# Fitting a minibinder to a winged helix-turn-helix regulator

The surface covered by this 63-residue minibinder is mostly helical, a patch of leucine, valine and isoleucine side chains bordered by basic residues and exposed backbone. It belongs to a winged helix-turn-helix transcriptional regulator from the Terrabacteria group.

Target sequence: MAPTTSPPVEAGTAADEPAPVGTHVPGALVLLTRLGRQVYRDATEDLLGMGLKQFVVLNQLREDVGTPQQRLAEHLCLGANILVLLLNGVESAGWAERRRDPADRRRHLVHRTPAGTAALARAEQAMDSVEDLVLGHLSPDERATLRALLARALGD

Starting binder: SSAAHHPYAAFILLDYLQEALEKGDGELARMVAGEFRSPEEFEDFLYLNFEPEEAEELLRLAA

The predicted pose of the binder on its target:
């Protein structure tokens, strides 16, 4: 692999050349990638009171209605092993519980507990601080516009 | 379907990979690698999201 790992990307994208216009203006997808990495770095366990993986999965659960475990795996695009590991963690924290489906004992339903709902609510409030860190240069109106544009781009 | 292309999966997998790196946990690293369609996709994901030295260590752990 030795010799050809790098494409012959012209270094002029960031070099000292008088590349006049647009050569240093990142496209929207690069900017979105950079923002996503910033969210990951700023959404710390100390700030949220939980790991980001717990935050993500708890948001997909309900207290009043069980979510079939297989449906959760499909929605999160995770294999069964990683999902079981994730559910073990939130269950050990007391934030979720698995119960057998009374209609089919081979299936499990996952419920968020009241403690999980309270922990998620605190994490959601802390996530506002992450948004302030990441989007601190945008006004509230600009953040609302950004949200609407992203939702539309995703086909929501 | 590839977990690398779903934003929720990406955050969850990154969080587990960080844990595997910190603990030297090869079993966890291999379990995460199994979420990808190919070793090349896993490797690309690592270099996109981690410093090169960290990506190389995760590759060794997952071997």
């Amino acid at each position: 692999m030795a010799p050809t790992t790098s494409p012959p990307v012209e270094a002029g994208t960031a070099a000292d050349e008088p590349a006049p216009v647009g050569t240093h203006v990142p496209g929207a997808l690069v900017l979105l990638t950079r923002l996503g990495r910033q969210v990951y770095r700023d959404a710390t366990e100390d700030l949220l009171g939980m790991g980001l993986k717990q935050f993500v999965v708890l948001n997909q659960l309900r207290e009043d209605v069980g979510t079939p475990q297989q449906r959760l795996a499909e929605h999160l695009c995770l294999g069964a092993n990683i999902l079981v590991l994730l559910l073990n963690g939130v269950e050990s924290a007391g934030w979720a519980e698995r119960r057998r489906d009374p209609a089919d004992r081979r299936r499990h339903l996952v419920h968020r507990t009241p403690a999980g709902t309270a922990a998620l609510a605190r994490a959601e409030q802390a996530m506002d601080s992450v948004e302030d860190l990441v989007l601190g240069h945008l006004s509230p109106d600009e953040r609302a516009t950004l949200r609407a544009l992203l939702a539309r781009a995703l086909g929501d | 379907s590839s977990a690398a292309h779903h934003p929720y999966a990406a955050f969850i997998l990154l969080d587990y990979l960080q844990e595997a790196l910190e603990k030297g946990d090869g079993e966890l690293a291999r379990m995460v690698a199994g979420e990808f369609r190919s070793p090349e996709e896993f490797e690309d994901f690592l270099y996109l999201n981690f410093e090169p030295e960290e990506a190389e260590e995760l590759l060794r752990l997952a071997a």

The binder lays its first helix across the patch, with its second and third helices touching the margins. Each reported effect, like each structure, comes from prediction rather than measurement. Substitutions are always in the binder and are made on the running best, initially the starting design.

## 1. D15L and E35Q

With D15L and E35Q, the design ranks worse. Binder D15 forms a salt bridge with target K53 and hydrogen bonds to the backbone of target L52 and K53. Leucine packs there but can make neither kind of bond. Binder Q35 keeps the hydrogen bond to target G79, so D15L is the likelier cause, though it is not isolated.

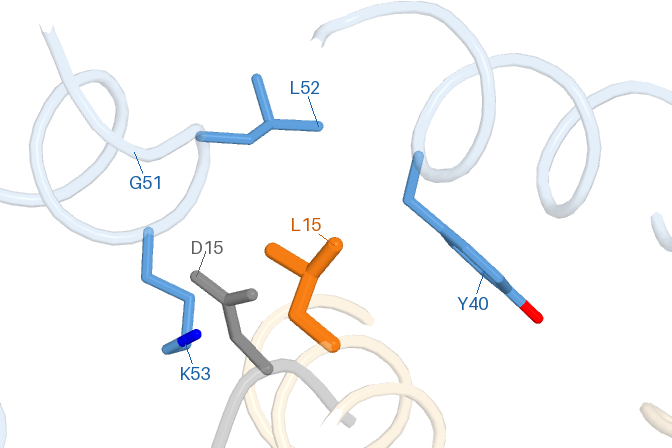
D15L beside target Y40, L52 and K53, with the old side chain gray, the new one orange and target residues blue. These views use one predicted model apiece and draw its polar contacts as dashes; the text counts only contacts that most of the models share.

## 2. Y16R, E35D and L48R

Combining Y16R, E35D and L48R makes the modelled interface deteriorate sharply. No reliable pose emerges, so only the old contacts offer clues. Binder Y16 lies against target K53, I82, L85 and L86, a largely hydrophobic site with a positive charge that plausibly disfavors arginine. The other substitutions may contribute.

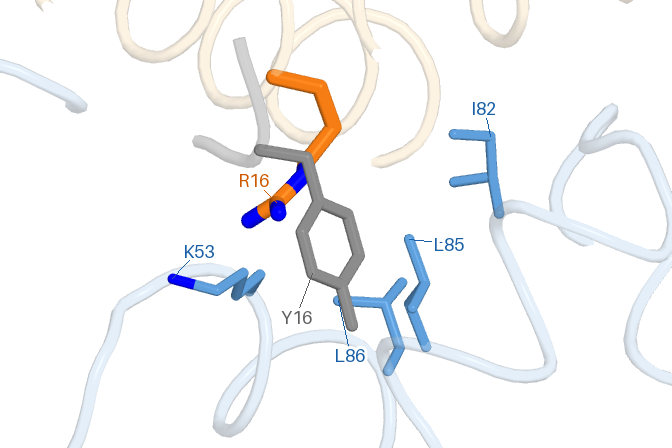
Y16R with target K53, I82, L85 and L86.

## 3. A9L and L48V

The design carrying A9L and L48V ranks worse. Binder A9 only grazes the target, whereas leucine rests on target C77 and L78, and binder L13 loses its contact with that L78. Binder V48 retains the backbone hydrogen bond to target R37. Extra bulk at position 9 may crowd out a neighbor's packing.

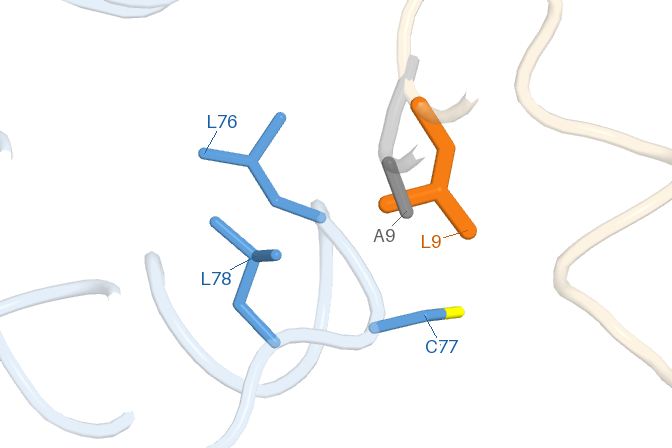
A9L beside target L76, C77 and L78.

## 4. D15T and E35K

D15T with E35K ranks far worse, and the binder cannot be placed with confidence. Threonine lacks the charge that pairs binder D15 with target K53, while lysine replaces the carboxylate bonded to the backbone of target G79. The pair probably removes polar anchors on separate helices.

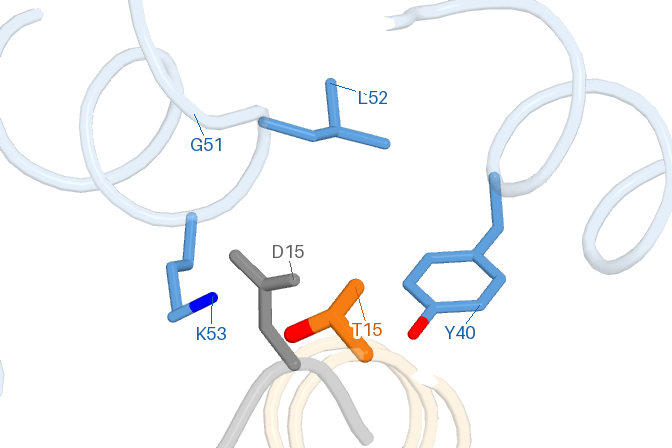
D15T near target Y40, L52 and K53.

## 5. I12F, Q18Y and E19W

After I12F, Q18Y and E19W, the modelled interface deteriorates greatly, leaving no trustworthy pose. Binder I12 normally nestles among target K53, V56, L78 and L86, where a ring may fit poorly. Tryptophan also cannot reproduce the salt bridge from binder E19 to target K53. The effects cannot be separated.

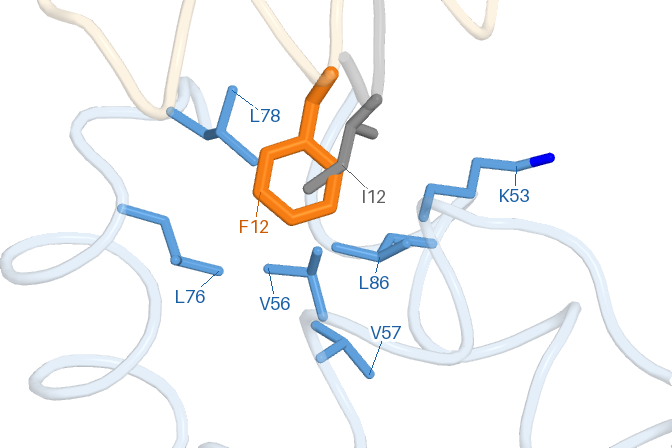
I12F among target K53, V56, L76, L78 and L86.

## 6. A3Y and Q18A

A3Y and Q18A leave the ranking essentially unchanged. Binder Y3 finds no lasting partner, and position 18 only brushes target Y40 as either glutamine or alanine. Both positions appear peripheral, and neither substitution is kept.

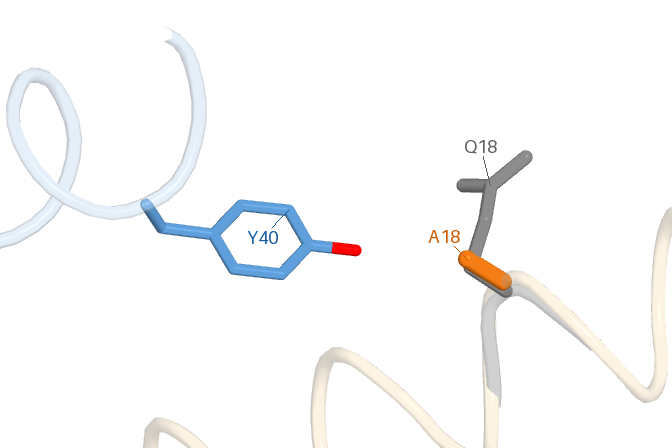
Q18A beside target Y40.

## 7. F11M and L14H

With F11M and L14H, the modelled interface improves, and this design becomes the running best. Methionine keeps the phenylalanine's contacts with target Y40 and L52 and also reaches V56, perhaps because a flexible chain follows the surface more closely. Binder H14 still leans on target Y40, although the backbone hydrogen bond there disappears. The gain belongs to the pair.

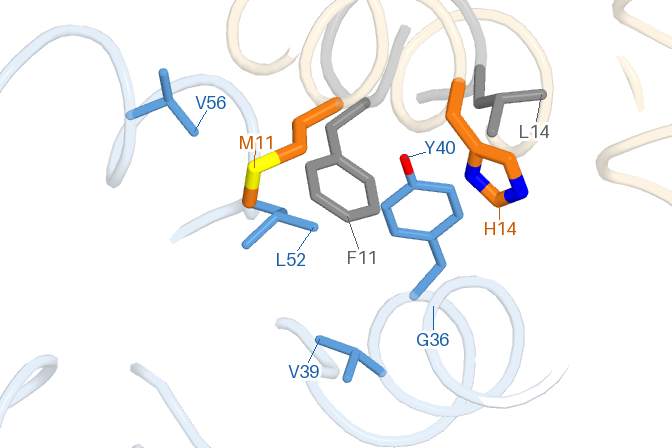
F11M and L14H with target Y40, L52 and V56.

## 8. D15E and E35W

The design with D15E and E35W ranks worse. Glutamate preserves the hydrogen bonds to the backbone of target L52 and K53 but loses the salt bridge, suggesting that length matters alongside charge. Binder W35 bonds to the target backbone at C77 instead of G79, and binder H6, Y8 and L13 each shed some packing.

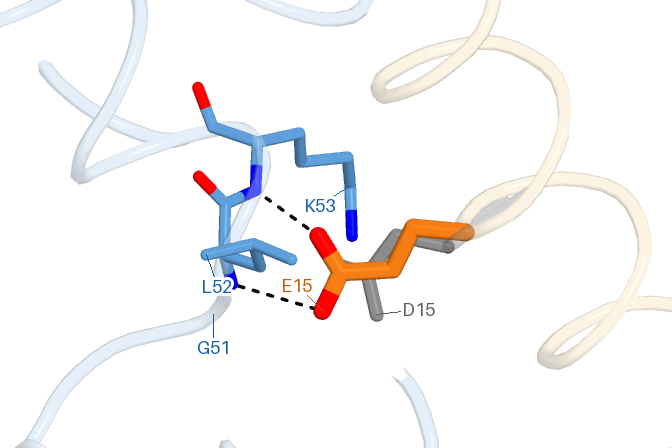
D15E beside target G51, L52 and K53.

## 9. A9L and L48S

When A9L is paired with L48S, the modelled interface deteriorates. Binder L9 again meets target C77 and L78, while binder L13 loses target L78 and I82. Serine 48 also gives up packing against target T33. The recurring loss at binder L13 supports crowding by the leucine at position 9.

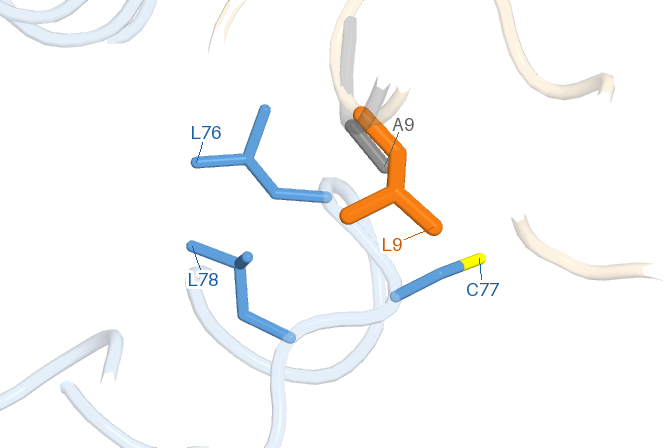
A9L with target L76, C77 and L78.

## 10. Y8S, A10L and D15F

Together, Y8S, A10L and D15F rank worse. Binder Y8 spans target V56, Q60 and L76, a surface too broad for serine. Binder F15 contacts target Y40 and L52 but forfeits the aspartate's polar bonds, and binder L10 offers no steady contact in return.

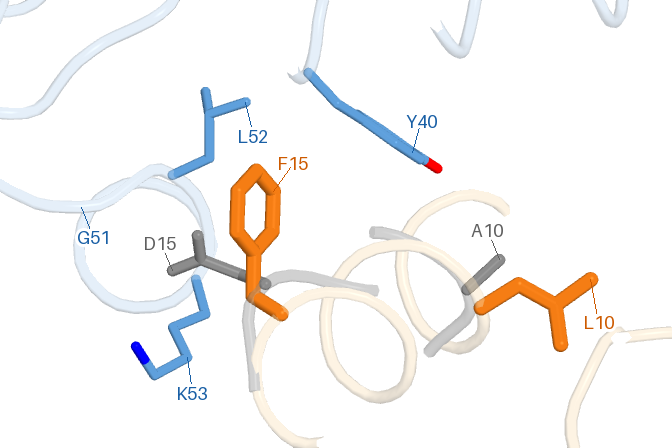
D15F and A10L near target Y40, L52 and K53.

## 11. F50W and E51Q

F50W and E51Q make little difference to the ranking and are not carried forward. This binder loop loses its backbone hydrogen bond and salt bridge to target R37, while binder N49 gains packing against that arginine. Either the new contact compensates or the old bonds contribute little.

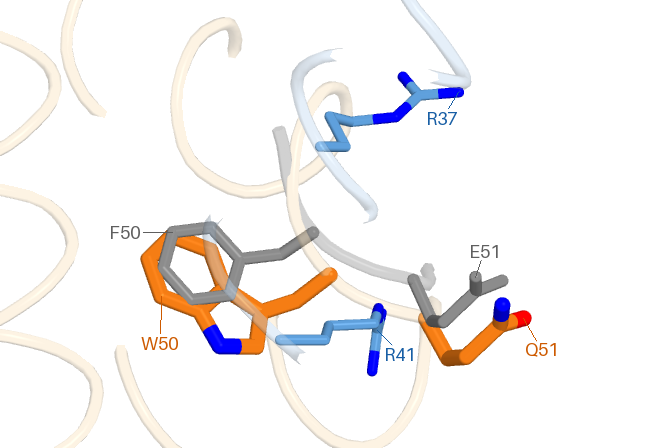
E51Q and F50W near target R37 and R41.

## 12. H14Y and E35F

With H14Y and E35F, the modelled interface deteriorates. Tyrosine lies against target Y40 as histidine does. Binder F35 contacts target L78 and I82 but cannot hydrogen bond to the G79 backbone, and binder H6 loses its bond to target H75. Hydrophobic contact seems a poor exchange for these polar links.

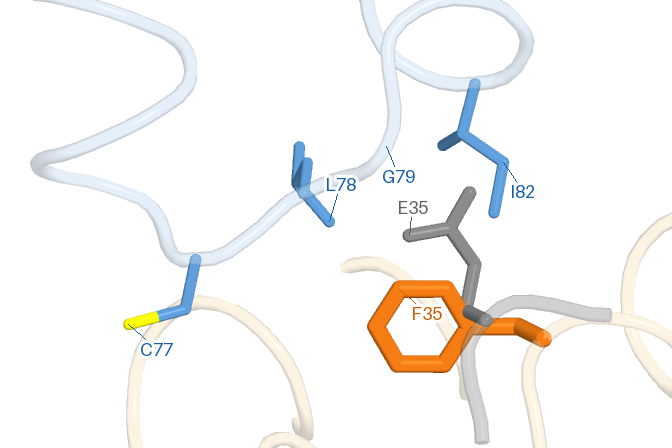
E35F beside target L78, G79 and I82.

## 13. Y16F and M31K

Y16F with M31K ranks about level with the running best, which stays in place. Phenylalanine retains the packing against target K53, I82, L85 and L86 without the hydrogen bond to the L86 backbone, suggesting that the hydroxyl is dispensable. Binder K31 largely withdraws from target N81 and I82, with no evident net cost.

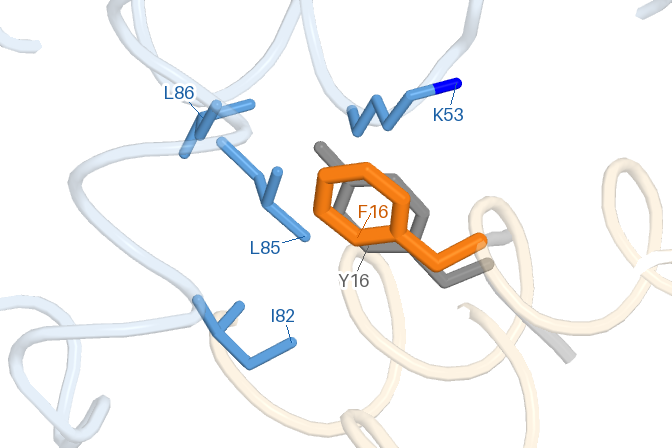
Y16F among target K53, I82, L85 and L86.

## 14. S1A, I12S and D15E

The combination of S1A, I12S and D15E ranks far worse and yields no dependable pose. Binder I12 sits among target K53, V56, L76, L78 and L86, and a small polar serine would probably leave that hydrophobic site unfilled. D15E may add to the loss, whereas binder position 1 has little contact to lose.

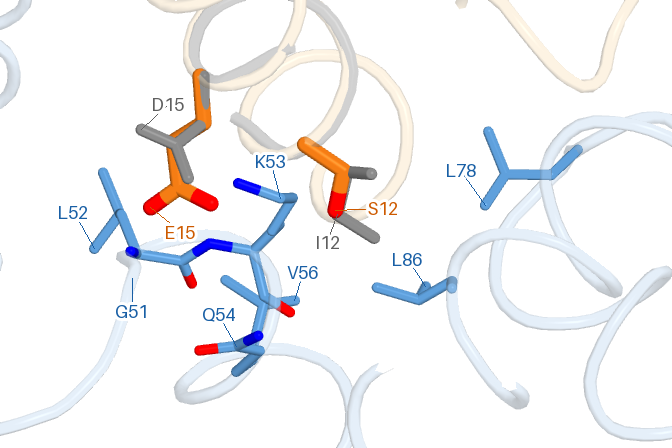
I12S and D15E laid onto the earlier design's pose, with target L52, K53, V56, L78 and L86.

## 15. Y16L, E35Y and E51H

Under Y16L, E35Y and E51H, the modelled interface deteriorates severely. Binder L16 touches only target K53, losing the I82, L85 and L86 contacts that either aromatic ring supplies, so hydrophobicity alone seems insufficient. Binder Y35 also loses the bond to target G79, and position 51 trades its salt bridge with target R37 for a hydrogen bond to target R41.

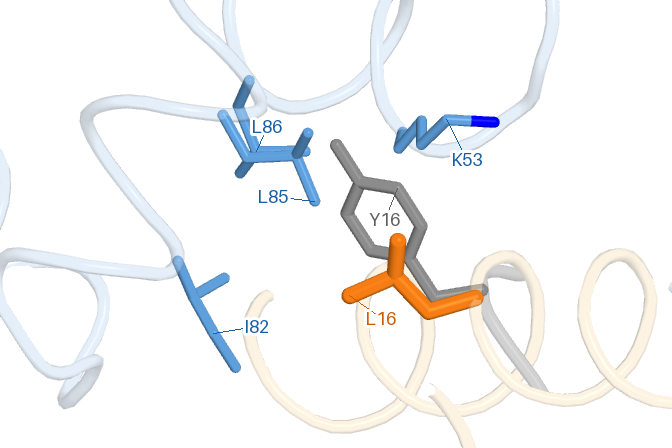
Y16L with target K53, I82, L85 and L86.

## 16. M11I and N49R

The design with M11I and N49R ranks better and becomes the running best. Binder I11 packs only against target V56, while the long R49 side chain reaches target Y40 with a hydrogen bond. The backbone of binder Y47 also bonds to target R37. These new links from the third helix may explain the gain, but neither substitution is tested alone.

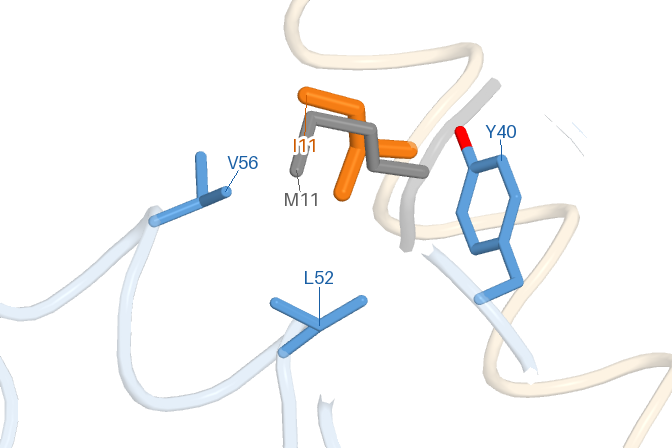
M11I beside target Y40, L52 and V56.

## 17. A3P, H14R and L48E

Adding A3P, H14R and L48E improves the modelled interface, and all are carried forward. Binder P3 remains peripheral, R14 keeps the packing against target Y40, and binder E48 gains a hydrogen bond from its backbone to target R37. An acid may suit that arginine's surroundings, but no salt bridge appears, and the contacts explain the gain only partly.

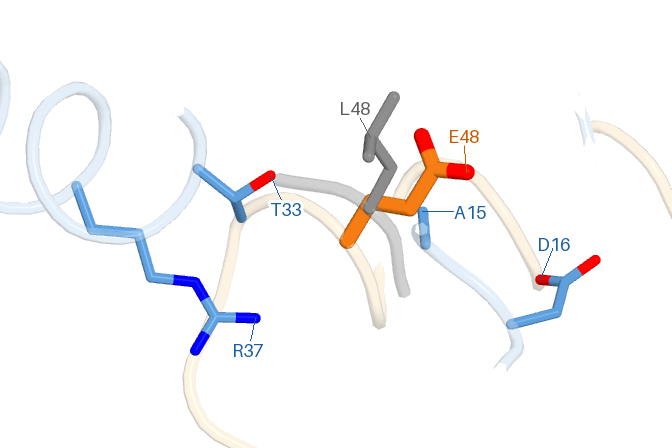
L48E near target T33 and R37.

## 18. D15Q, Y16R and R49L

D15Q, Y16R and R49L produce a design that ranks far worse, with its placement uncertain. Binder R49 only skims target R37 in the running best, so the other substitutions are likelier causes. They remove the negative charge at position 15 and replace the neighboring ring with a positive charge, both beside target K53.

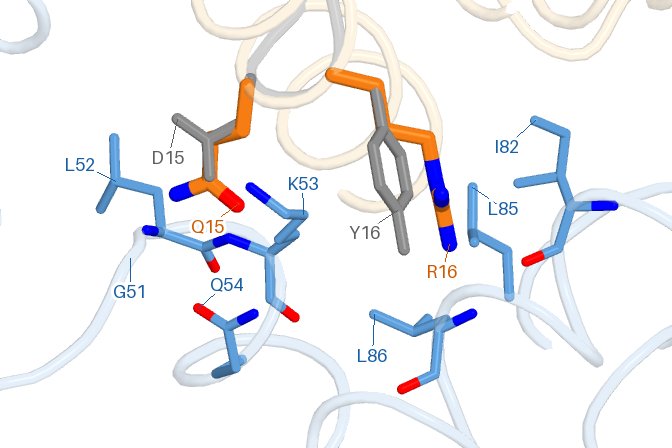
Y16R and D15Q laid onto the earlier design's pose, with target L52, K53, I82, L85 and L86.

## 19. I12F and M31L

With I12F and M31L, the modelled interface deteriorates steeply. Both new side chains keep the same target partners, yet binder D15 loses its hydrogen bonds to the backbone of target L52 and K53. The larger ring, one helical turn from that aspartate, plausibly props the helix out of position.

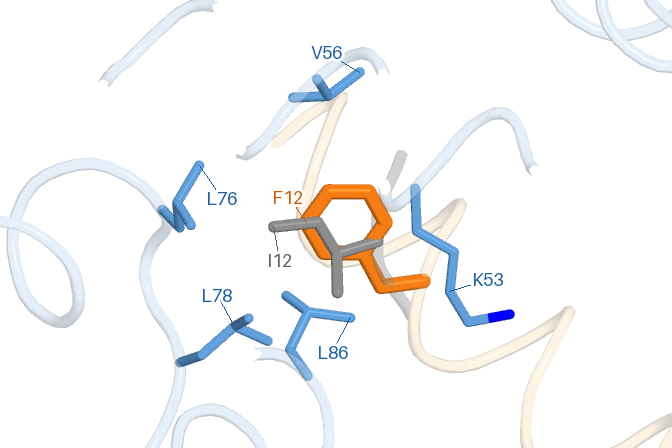
I12F with target K53, V56, L76, L78 and L86.

## The best design

Design 17 is the overall best and ranks far better than the start, with a confidently predicted interface. Its net substitutions are A3P, F11I, L14R, L48E and N49R.

Final binder: SSPAHHPYAAIILRDYLQEALEKGDGELARMVAGEFRSPEEFEDFLYERFEPEEAEELLRLAA

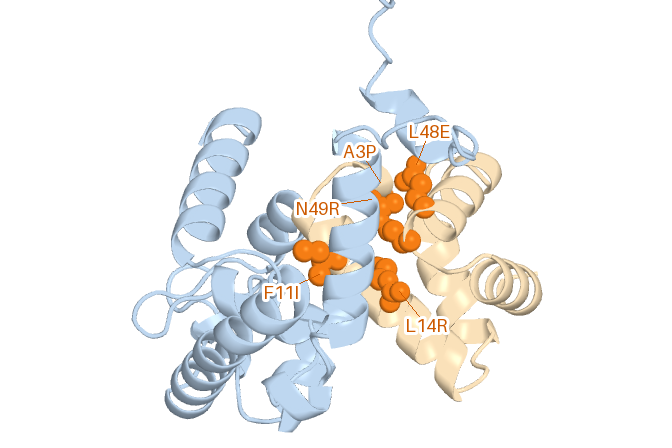
The final complex, with the target pale blue, the binder pale orange and side chains that differ from the start as orange spheres.

## What this target wants from a binder

The predictions favor a first helix with closely fitted side chains, although every design changes several positions and individual preferences remain inferences. Binder I12 fills the hydrophobic site around target V56, L78 and L86, flanked by binder Y8, L13 and a small A9. Position 16 favors tyrosine or phenylalanine over target I82, L85 and L86.

Acids hold the edges. Binder D15 engages both the charge of target K53 and the adjacent backbone, binder E19 pairs with the same lysine, and binder E35 bonds to target G79. The gains come around target R37, Y40 and V56, in combinations that include methionine or isoleucine at binder position 11, histidine or arginine at 14, glutamate at 48 and arginine at 49.

The predictions disfavor leucine at binder position 9, phenylalanine or serine at 12, leucine or arginine at 16, and every tested design that replaces D15 or E35.